User: Which surface of this actinomycete N-acetyltransferase does the nanobody cover?

Target: MTSQGTEESGTSDVSVTNDEAGQQYTASLDGESVGTAAYERSGDSIVFTHTVVEPAAEGRGVGSALVRHALDEAREQQLTVVPKCQFVAAYIERHPEYQDLTN

Starting nanobody: DVQLQESGGGSVQAGGSLTLSCTASGLTDGKPGMGWYRQAPGKERELIATITRRGRAYYKDSVQGRFIITRDNTGDNTKSTVTLQMNRLKPEDTAVYYCNTLDLDEERNTWGQGTRVTVSS

Here is the predicted structure of the unmutated complex.
């Protein structure tokens, strides 16, 4: 199993880790998985394909925490982000500081 | 209260074109990101095209260059309309096509009822 990365969001309860074996970021609240952001690596690119937030956790910043963590890691790893997922595409549009990660 | 109406589905021969349309109504906070998914029999629903609030579009590789998503960025903030122009259709494009909206803050998707597209060889 891969080592976990940990990120605190502006919503202080959400914890995000990268499940590299499953190729997805996973968000947890109170020890429960509440969302995922799936990706595929392709050379120096990371393609985000699907983002899911559990219905019971909607509106609590889970998706934002997932995506912020993933984009910050992509920047650290000098990856190009390809947002083929509605949530990631919308997030980048609202947070243009990540726009330089896309082509 | 958000409601989606799809239209434009039908049958067409391979190589033909169709235009799908979707209107989201009941919007209270401007024009959301919108997308088109499709589901072939026995397959999972897949995102094929998405367009952000300000009009930036992304496509699944299998439709890139053949499908064009656009949106009307004018007019009433309680409604939003997107279209999907589908060109050079192939039998493998046969599916039920679903329009959706994503509310980024509520982290919620709203779905239409679907419109069927059949492409004959």
């Amino acid at each position: 199993m891969t080592s976990q990365g940990t990120e605190e969001s502006g919503t202080s309860d959400v914890s995000v880790t990268n499940d590299e074996a499953g190729q997805q970021y996973t968000a947890s609240l109170d020890g429960e998985s509440v969302g995922t952001a799936a990706y595929e690596r392709s050379g120096d690119s990371i393609v985000f394909t699907h983002t899911v937030v559990e219905p019971a956790a909607e509106g609590r910043g889970v998706g934002s925490a997932l995506v912020r963590h993933a984009l910050d890691e992509a920047r650290e790893q000098q990856l190009t982000v390809v947002p083929k997922c509605q949530f990631v595409a919308a997030y980048i549009e609202r947070h243009p500081e990540y726009q330089d990660l896309t082509n | 209260d958000v409601q989606l109406q799809e239209s434009g589905g039908g049958s067409v021969q391979a190589g033909g074109s169709l235009t799908l349309s979707c209107t989201a109504s009941g919007l209270t906070d401007g024009k959301p990101g919108m997308g088109w998914y499709r589901q072939a029999p026995g397959k999972e629903r897949e995102l094929i095209a998405t367009i952000t609030r300000r009009g930036r579009a992304y496509y699944k590789d299998s439709v890139q260059g053949r499908f064009i998503i656009t949106r009307d960025n004018t007019g009433d903030n309680t409604k939003s309309t997107v279209t999907l122009q589908m060109n050079r259709l192939k039998p493998e494009d046969t599916a039920v096509y679903y329009c959706n909206t994503l509310d980024l803050d509520e982290e919620r998707n709203t779905w239409g009822q679907g419109t069927r597209v059949t492409v004959s060889s």

Expert: It covers the target helix carrying Gln86, Phe87, Ala89, Ala90, Glu93 and Arg94, the preceding Pro83 to Cys85, and a glycine-rich stretch around Gly59 to Gly63. Both chains are numbered sequentially, not by an antibody scheme. All structures and changes in binding described here are computed, not measured.

User: What happens with binder glycine 33 to alanine and tyrosine 59 to glycine?

Expert: The pair is predicted to be neutral, so the starting design remains the baseline. In CDR1, Gly33 grazes target Gln86, and alanine also brushes Ala90. In CDR2, position 59 hydrogen-bonds to target Lys84 through its backbone, which glycine still does. Binder Thr50 settles against Gln86. The swaps may both be mild, or may offset each other.

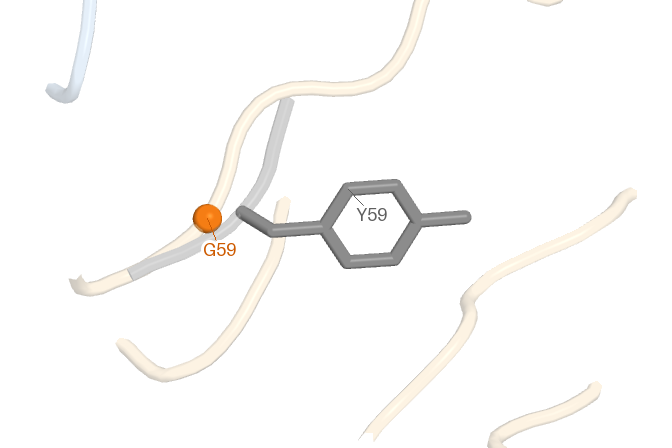
Tyrosine 59 to glycine, with the old side chain gray and the new orange; target residues, blue in close-ups, are too distant to appear here. These views use one predicted model apiece and draw its polar contacts as dashes; only those that persist from model to model count as bonds in the text.

User: And tyrosine 58 to aspartate with aspartate 105 to asparagine?

Expert: This variant is predicted to bind far worse. In the baseline, CDR2's Tyr58 lies against target Pro83 and Ala89, and CDR3's Asp105 forms a salt bridge with target Arg94. No reliable pose emerges after the swaps. A short, charged aspartate probably suits that nonpolar patch poorly, and asparagine lacks the charge for the bridge, but their effects cannot be separated here.

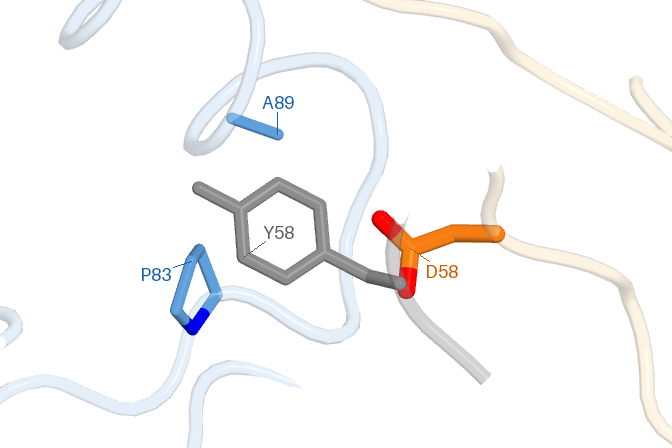
Tyrosine 58 to aspartate, beside target Pro83 and Ala89.

User: What about threonine 50 to serine?

Expert: The modelled interaction gets stronger, and Ser50 enters the baseline. Threonine at this CDR2 position only skims target Gln86, whereas serine packs against it. Shedding a methyl group while keeping the hydroxyl may allow a closer fit in this setting.

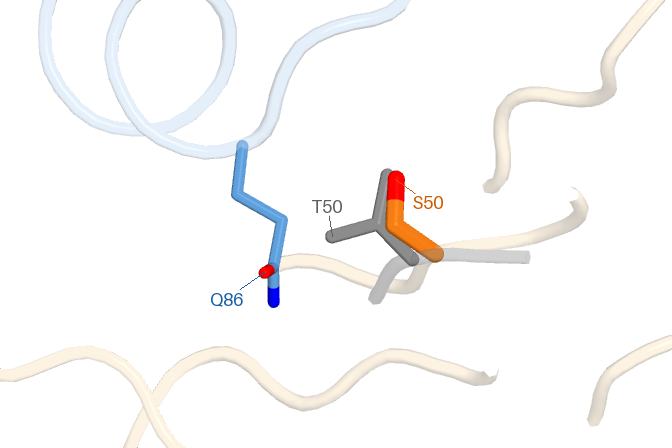
Threonine 50 to serine, beside target Gln86.

User: How does leucine 102 to valine fare?

Expert: It is predicted to diminish binding sharply. Leu102, in CDR3, rests on target Gln86 and Phe87, and with valine the complex cannot be placed with confidence. Valine is also nonpolar, but it is shorter and branches next to the backbone, so leucine's reach and shape seem to matter.

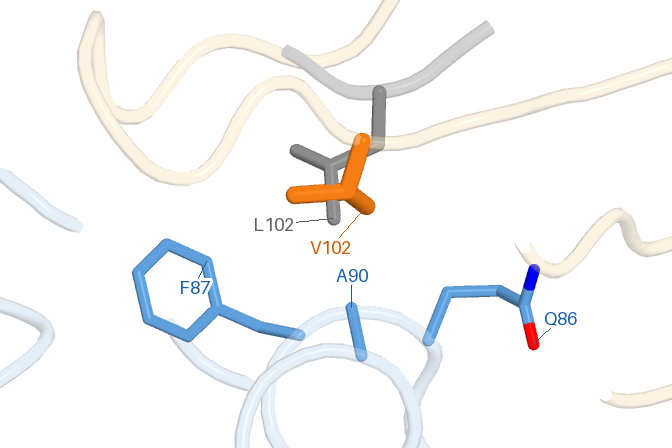
Leucine 102 to valine, near target Gln86, Phe87 and Ala90.

User: And arginine 56 to phenylalanine?

Expert: That swap is predicted to be deleterious, so Arg56 stays. This CDR2 arginine makes only glancing contact with target Thr102, and phenylalanine makes equally faint contact with Glu93. Such marginal contacts do not explain the result.

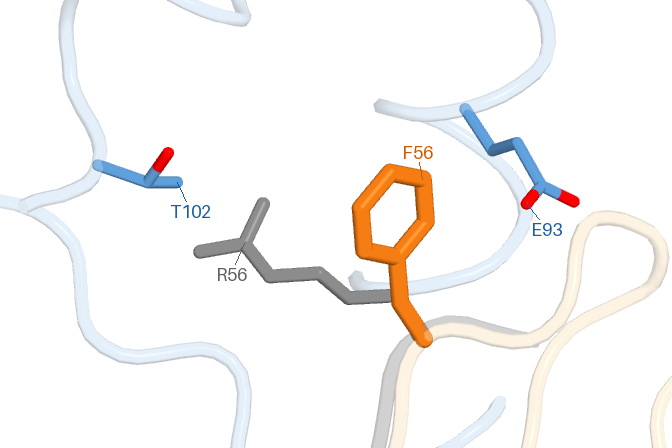
Arginine 56 to phenylalanine, near target Glu93 and Thr102.

User: What comes of tyrosine 59 to aspartate with leucine 104 to tyrosine?

Expert: The modelled interaction gets much weaker, with no dependable pose. In the baseline, Tyr59 makes its backbone bond to target Lys84, while CDR3's Leu104 nestles among target Phe87, Ala90 and Arg94. A long, rigid tyrosine may not fit there, though the aspartate could also be responsible.

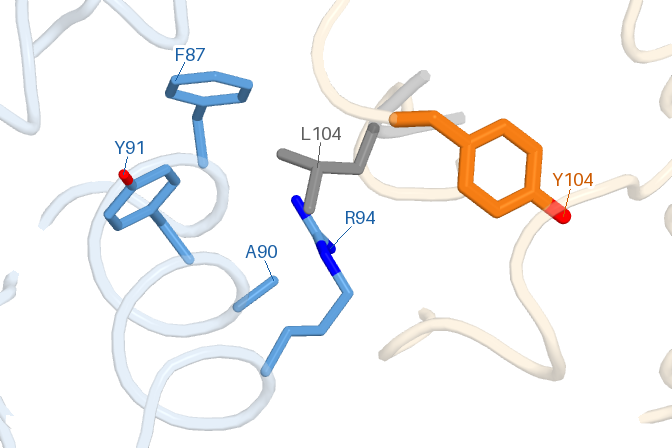
Leucine 104 to tyrosine, among target Phe87, Ala90, Tyr91 and Arg94.

User: What about glutamate 107 to asparagine and asparagine 109 to threonine, both in CDR3?

Expert: Together they are predicted to be strongly deleterious. Glu107 packs against target Val53, Gly61 and Phe87, and hydrogen-bonds to the backbone of Gly59, Val62 and Gly63. Asparagine keeps the Val53 and Phe87 contacts but none of those bonds. Thr109 also loses Asn109's light touch on target Gln86. The lost bonds are the likelier cause, since backbone NH groups in glycine-rich loops often cradle a negative group, and asparagine is both shorter and uncharged.

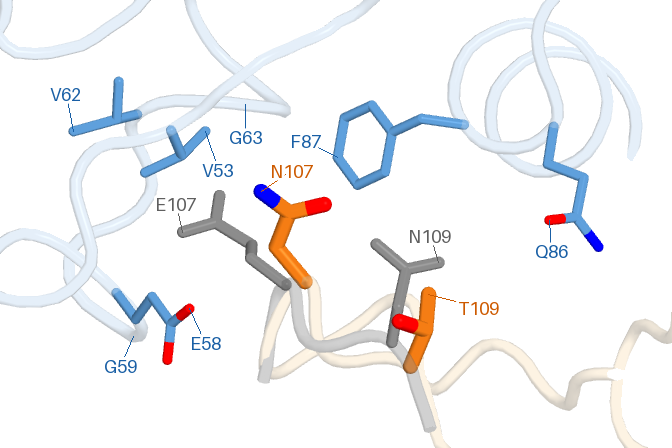
Glutamate 107 to asparagine and asparagine 109 to threonine, with target Val53, Gly59, Val62, Gly63, Gln86 and Phe87.

User: And threonine 52 to tyrosine?

Expert: The nanobody is predicted to bind much worse. Thr52, in CDR2, sits against target Ala89 and Glu93 and hydrogen-bonds to the latter. Tyrosine yields no trustworthy pose, which suggests that there is too little room against the helix for a ring.

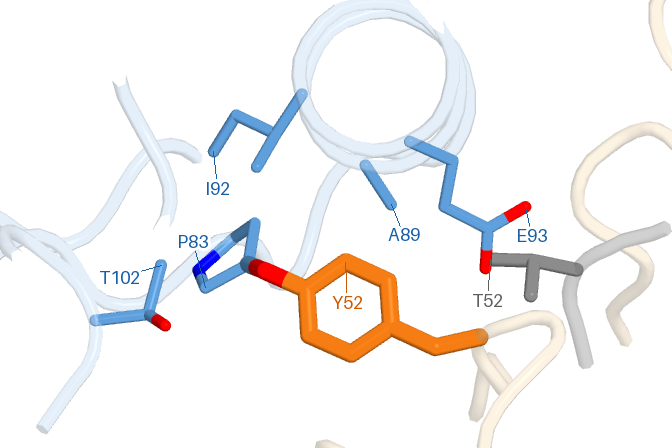
Threonine 52 to tyrosine, near target Pro83, Ala89, Ile92 and Glu93.

User: What happens with tyrosine 59 to glutamate and leucine 104 to tyrosine?

Expert: This pair is predicted to diminish binding greatly. The pose is again uncertain, so neither the backbone bond to target Lys84 nor the packing on Phe87, Ala90 and Arg94 can be confirmed. Both variants with Tyr104 also carry an acid at 59, so crowding at 104 remains plausible but unproven.

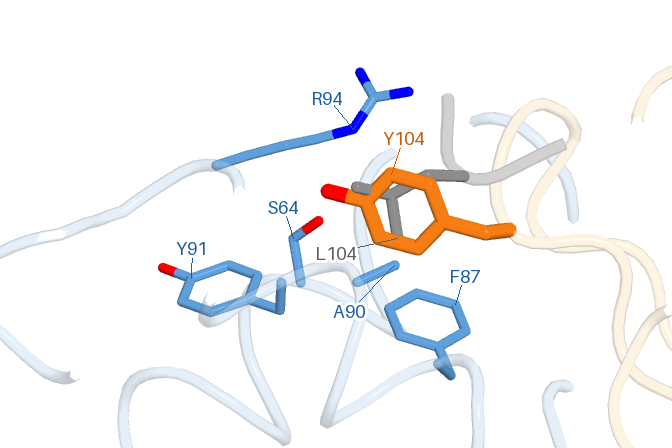
Leucine 104 to tyrosine, with target Ser64, Phe87, Ala90, Tyr91 and Arg94.

User: How about arginine 53 to glycine with leucine 104 to valine?

Expert: The modelled interaction gets weaker. Gly53, in CDR2, keeps the backbone bond to target Glu93, and Val104 touches the same residues as leucine. The changes lie elsewhere: binder Asp29 gains a salt bridge with target Arg94, but Thr52 stops packing on target Glu93, Glu106 loses its backbone bond with target Gly59, and Glu107 leaves target Val53. A more flexible glycine or a shorter valine could be shifting the loops.

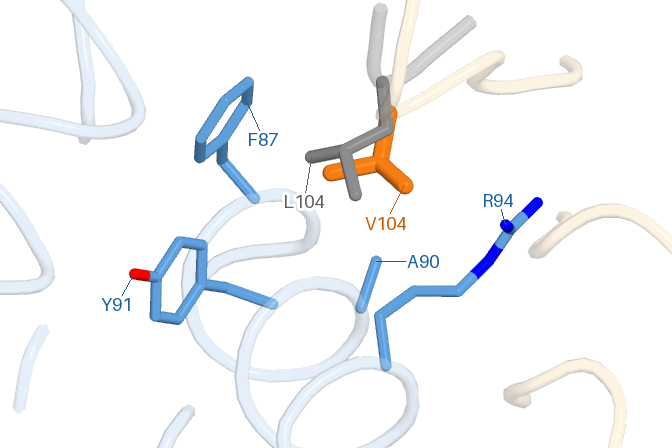
Leucine 104 to valine, among target Phe87, Ala90, Tyr91 and Arg94.

User: And glutamate 107 to arginine?

Expert: Predicted binding is far worse. The nanobody adopts a different pose, with Arg107 against target His50 and none of glutamate's bonds to the glycine-rich stretch. This fits a site that accepts a carboxylate but not a long, positive side chain.

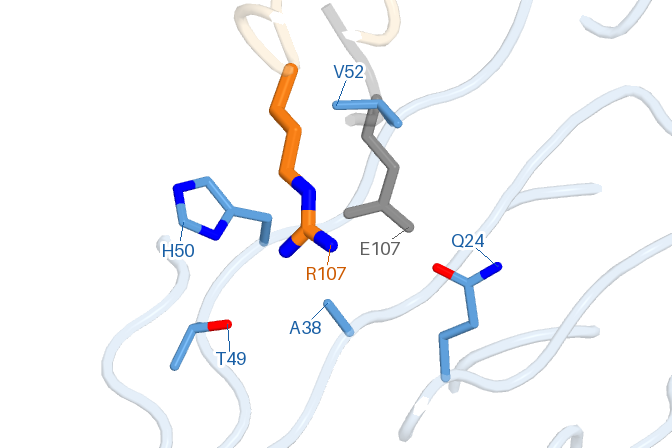
Glutamate 107 to arginine, with the old binder laid onto the new pose, near target Gln24, Ala38, Thr49, His50 and Val52.

User: What about tyrosine 58 to glutamate with aspartate 105 to asparagine?

Expert: The combination is predicted to be deleterious. Binder Glu58 still touches target Pro83 but, unlike tyrosine, misses Ala89. Asn105 has a hydrogen bond to target Arg94 in place of the salt bridge, and Glu107 loses its contact with target Val53. The setback is smaller than with aspartate at 58, perhaps because glutamate's extra methylene preserves some packing.

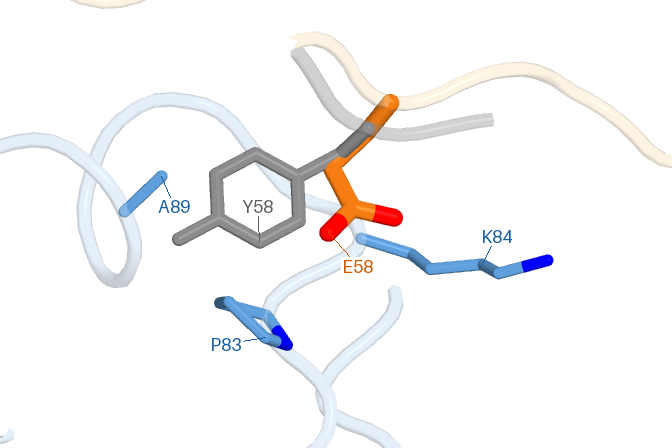
Tyrosine 58 to glutamate, beside target Pro83, Lys84 and Ala89.

User: And tyrosine 59 to histidine alone?

Expert: This variant is predicted to bind worse. Histidine keeps the backbone bond to target Lys84, so the contacts offer no explanation. Nor is tyrosine clearly essential, since the variant with Gly59 and Ala33 is predicted to be neutral.

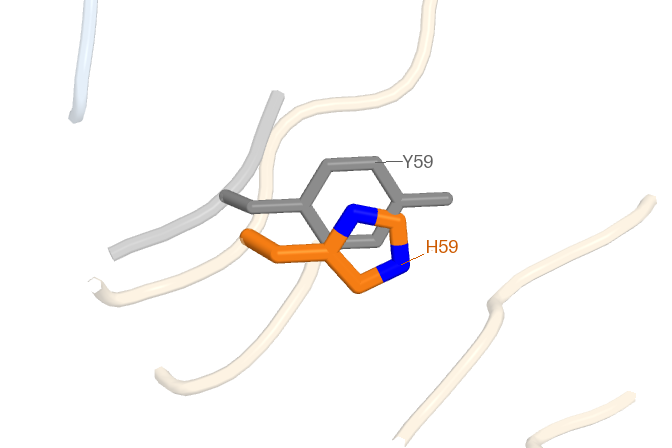
Tyrosine 59 to histidine, with no target residue close enough to be drawn.

User: What happens with glycine 30 to serine and threonine 52 to valine?

Expert: They are predicted to boost binding, and both join the baseline. In CDR1, Gly30 has no steady contact, while serine brushes target Arg94. Val52 gives up threonine's hydrogen bond but still packs on target Ala89 and Glu93. Binder Pro32 now rests on Ala90 and Glu93, and Arg54 gains a bond to the Glu93 backbone as Arg53 loses its bond to that residue. Valine is about threonine's size and less polar, which may suit the helix face, but neither swap can take sole credit.

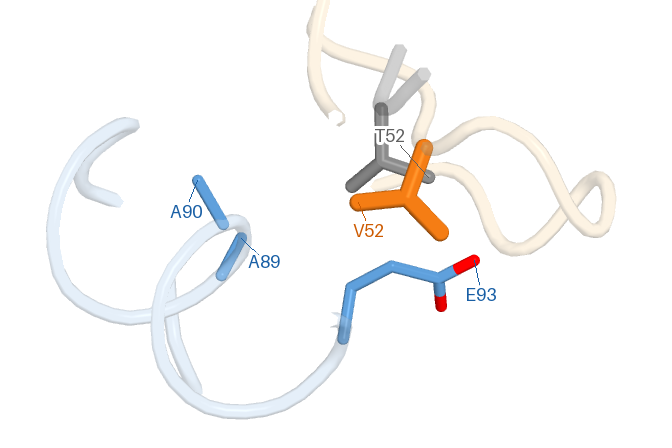
Threonine 52 to valine, against target Ala89, Ala90 and Glu93.

User: And glycine 33 to alanine with serine 50 to threonine?

Expert: This pair is predicted to be beneficial and is carried forward. Gly33 only grazes target Gln86 and Ala90, whereas alanine's methyl packs on Ala90. Ser50 in this baseline just brushes target Ala89, and the restored threonine lightly touches Gln86 too. Framework Tyr37 loses its hydrogen bond to Gln86. Filling the gap beside Ala90 may help, but the earlier Ala33 variant and Ser50 swap suggest that both positions depend on their surroundings.

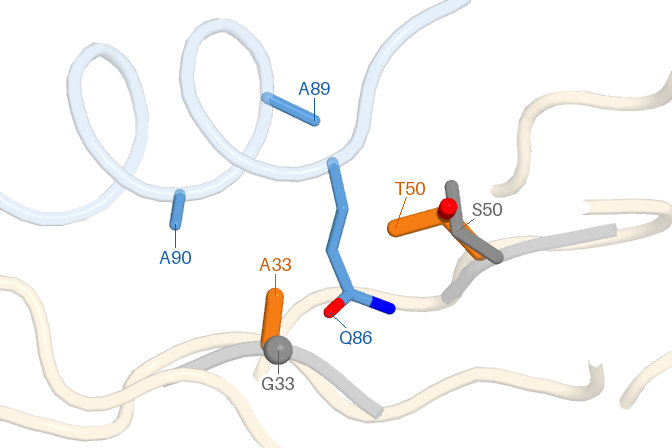
Glycine 33 to alanine and serine 50 to threonine, near target Gln86, Ala89 and Ala90.

User: How about tyrosine 58 to tryptophan with leucine 104 to methionine?

Expert: The modelled interaction gets weaker, so the baseline stands. Trp58 covers target Pro83 and Ala89 as tyrosine does, and Met104 keeps leucine's contacts, which now include target Tyr91. Binder Thr50 packs on target Gln86, and Arg56 trades packing on target Gln99 for a hydrogen bond to Thr102. These contacts give no clear cause, although a larger ring or a more flexible chain may fit less snugly.

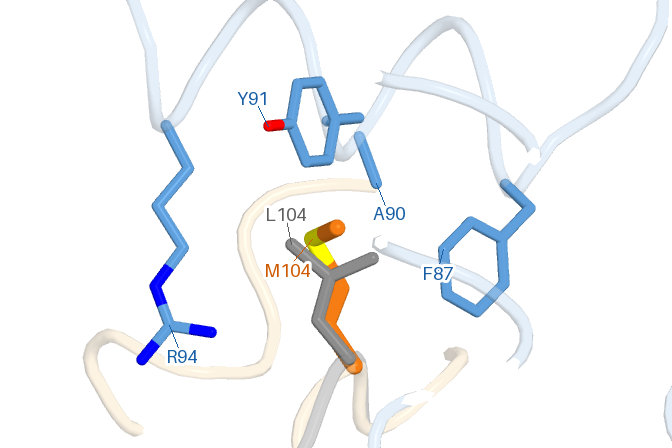
Leucine 104 to methionine, among target Phe87, Ala90, Tyr91 and Arg94.

User: Which design is best overall?

Expert: The one that differs from the start by Ser30, Ala33 and Val52, with threonine back at 50. It has a confidently modelled interface and is predicted to bind far better than the starting nanobody.

Final nanobody: DVQLQESGGGSVQAGGSLTLSCTASGLTDSKPAMGWYRQAPGKERELIATIVRRGRAYYKDSVQGRFIITRDNTGDNTKSTVTLQMNRLKPEDTAVYYCNTLDLDEERNTWGQGTRVTVSS

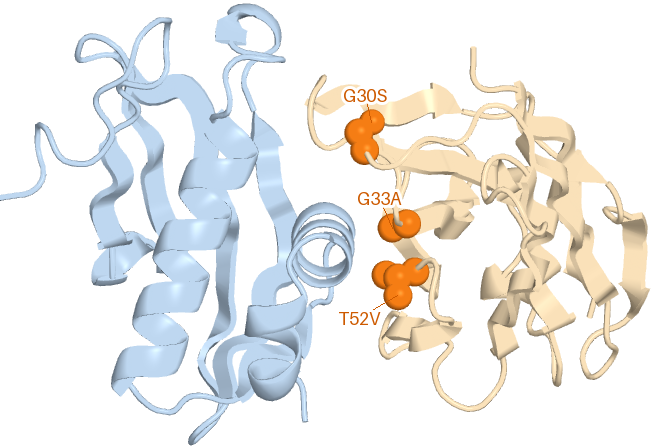
The final complex, with the target pale blue, the binder pale orange and the side chains that differ from the start as orange spheres.

User: So what does this target want from a binder?

Expert: The predictions favor compact, nonpolar side chains against the helix face at target Ala89, Ala90 and Glu93, supplied by binder Pro32, Ala33 and Val52. They favor leucines at 102 and 104 around target Phe87, and tyrosine at 58 over target Pro83 and Ala89.

Among the polar contacts, the clearest preference is for binder Glu107, whose carboxylate engages the backbone of the target's glycine-rich stretch. The final model also pairs binder Asp105 with target Arg94, Arg54 with target Glu93, Asp61 with target Lys84 and Arg108 with target Glu58, though no variant isolates these bridges.

The predictions argue against arginine at 107, tyrosine at 52, valine at 102, phenylalanine at 56 and histidine at 59. Acids at 58 or 59, tryptophan at 58, asparagine at 107 and replacements for Leu104 also look unfavorable, but that evidence comes only from paired swaps.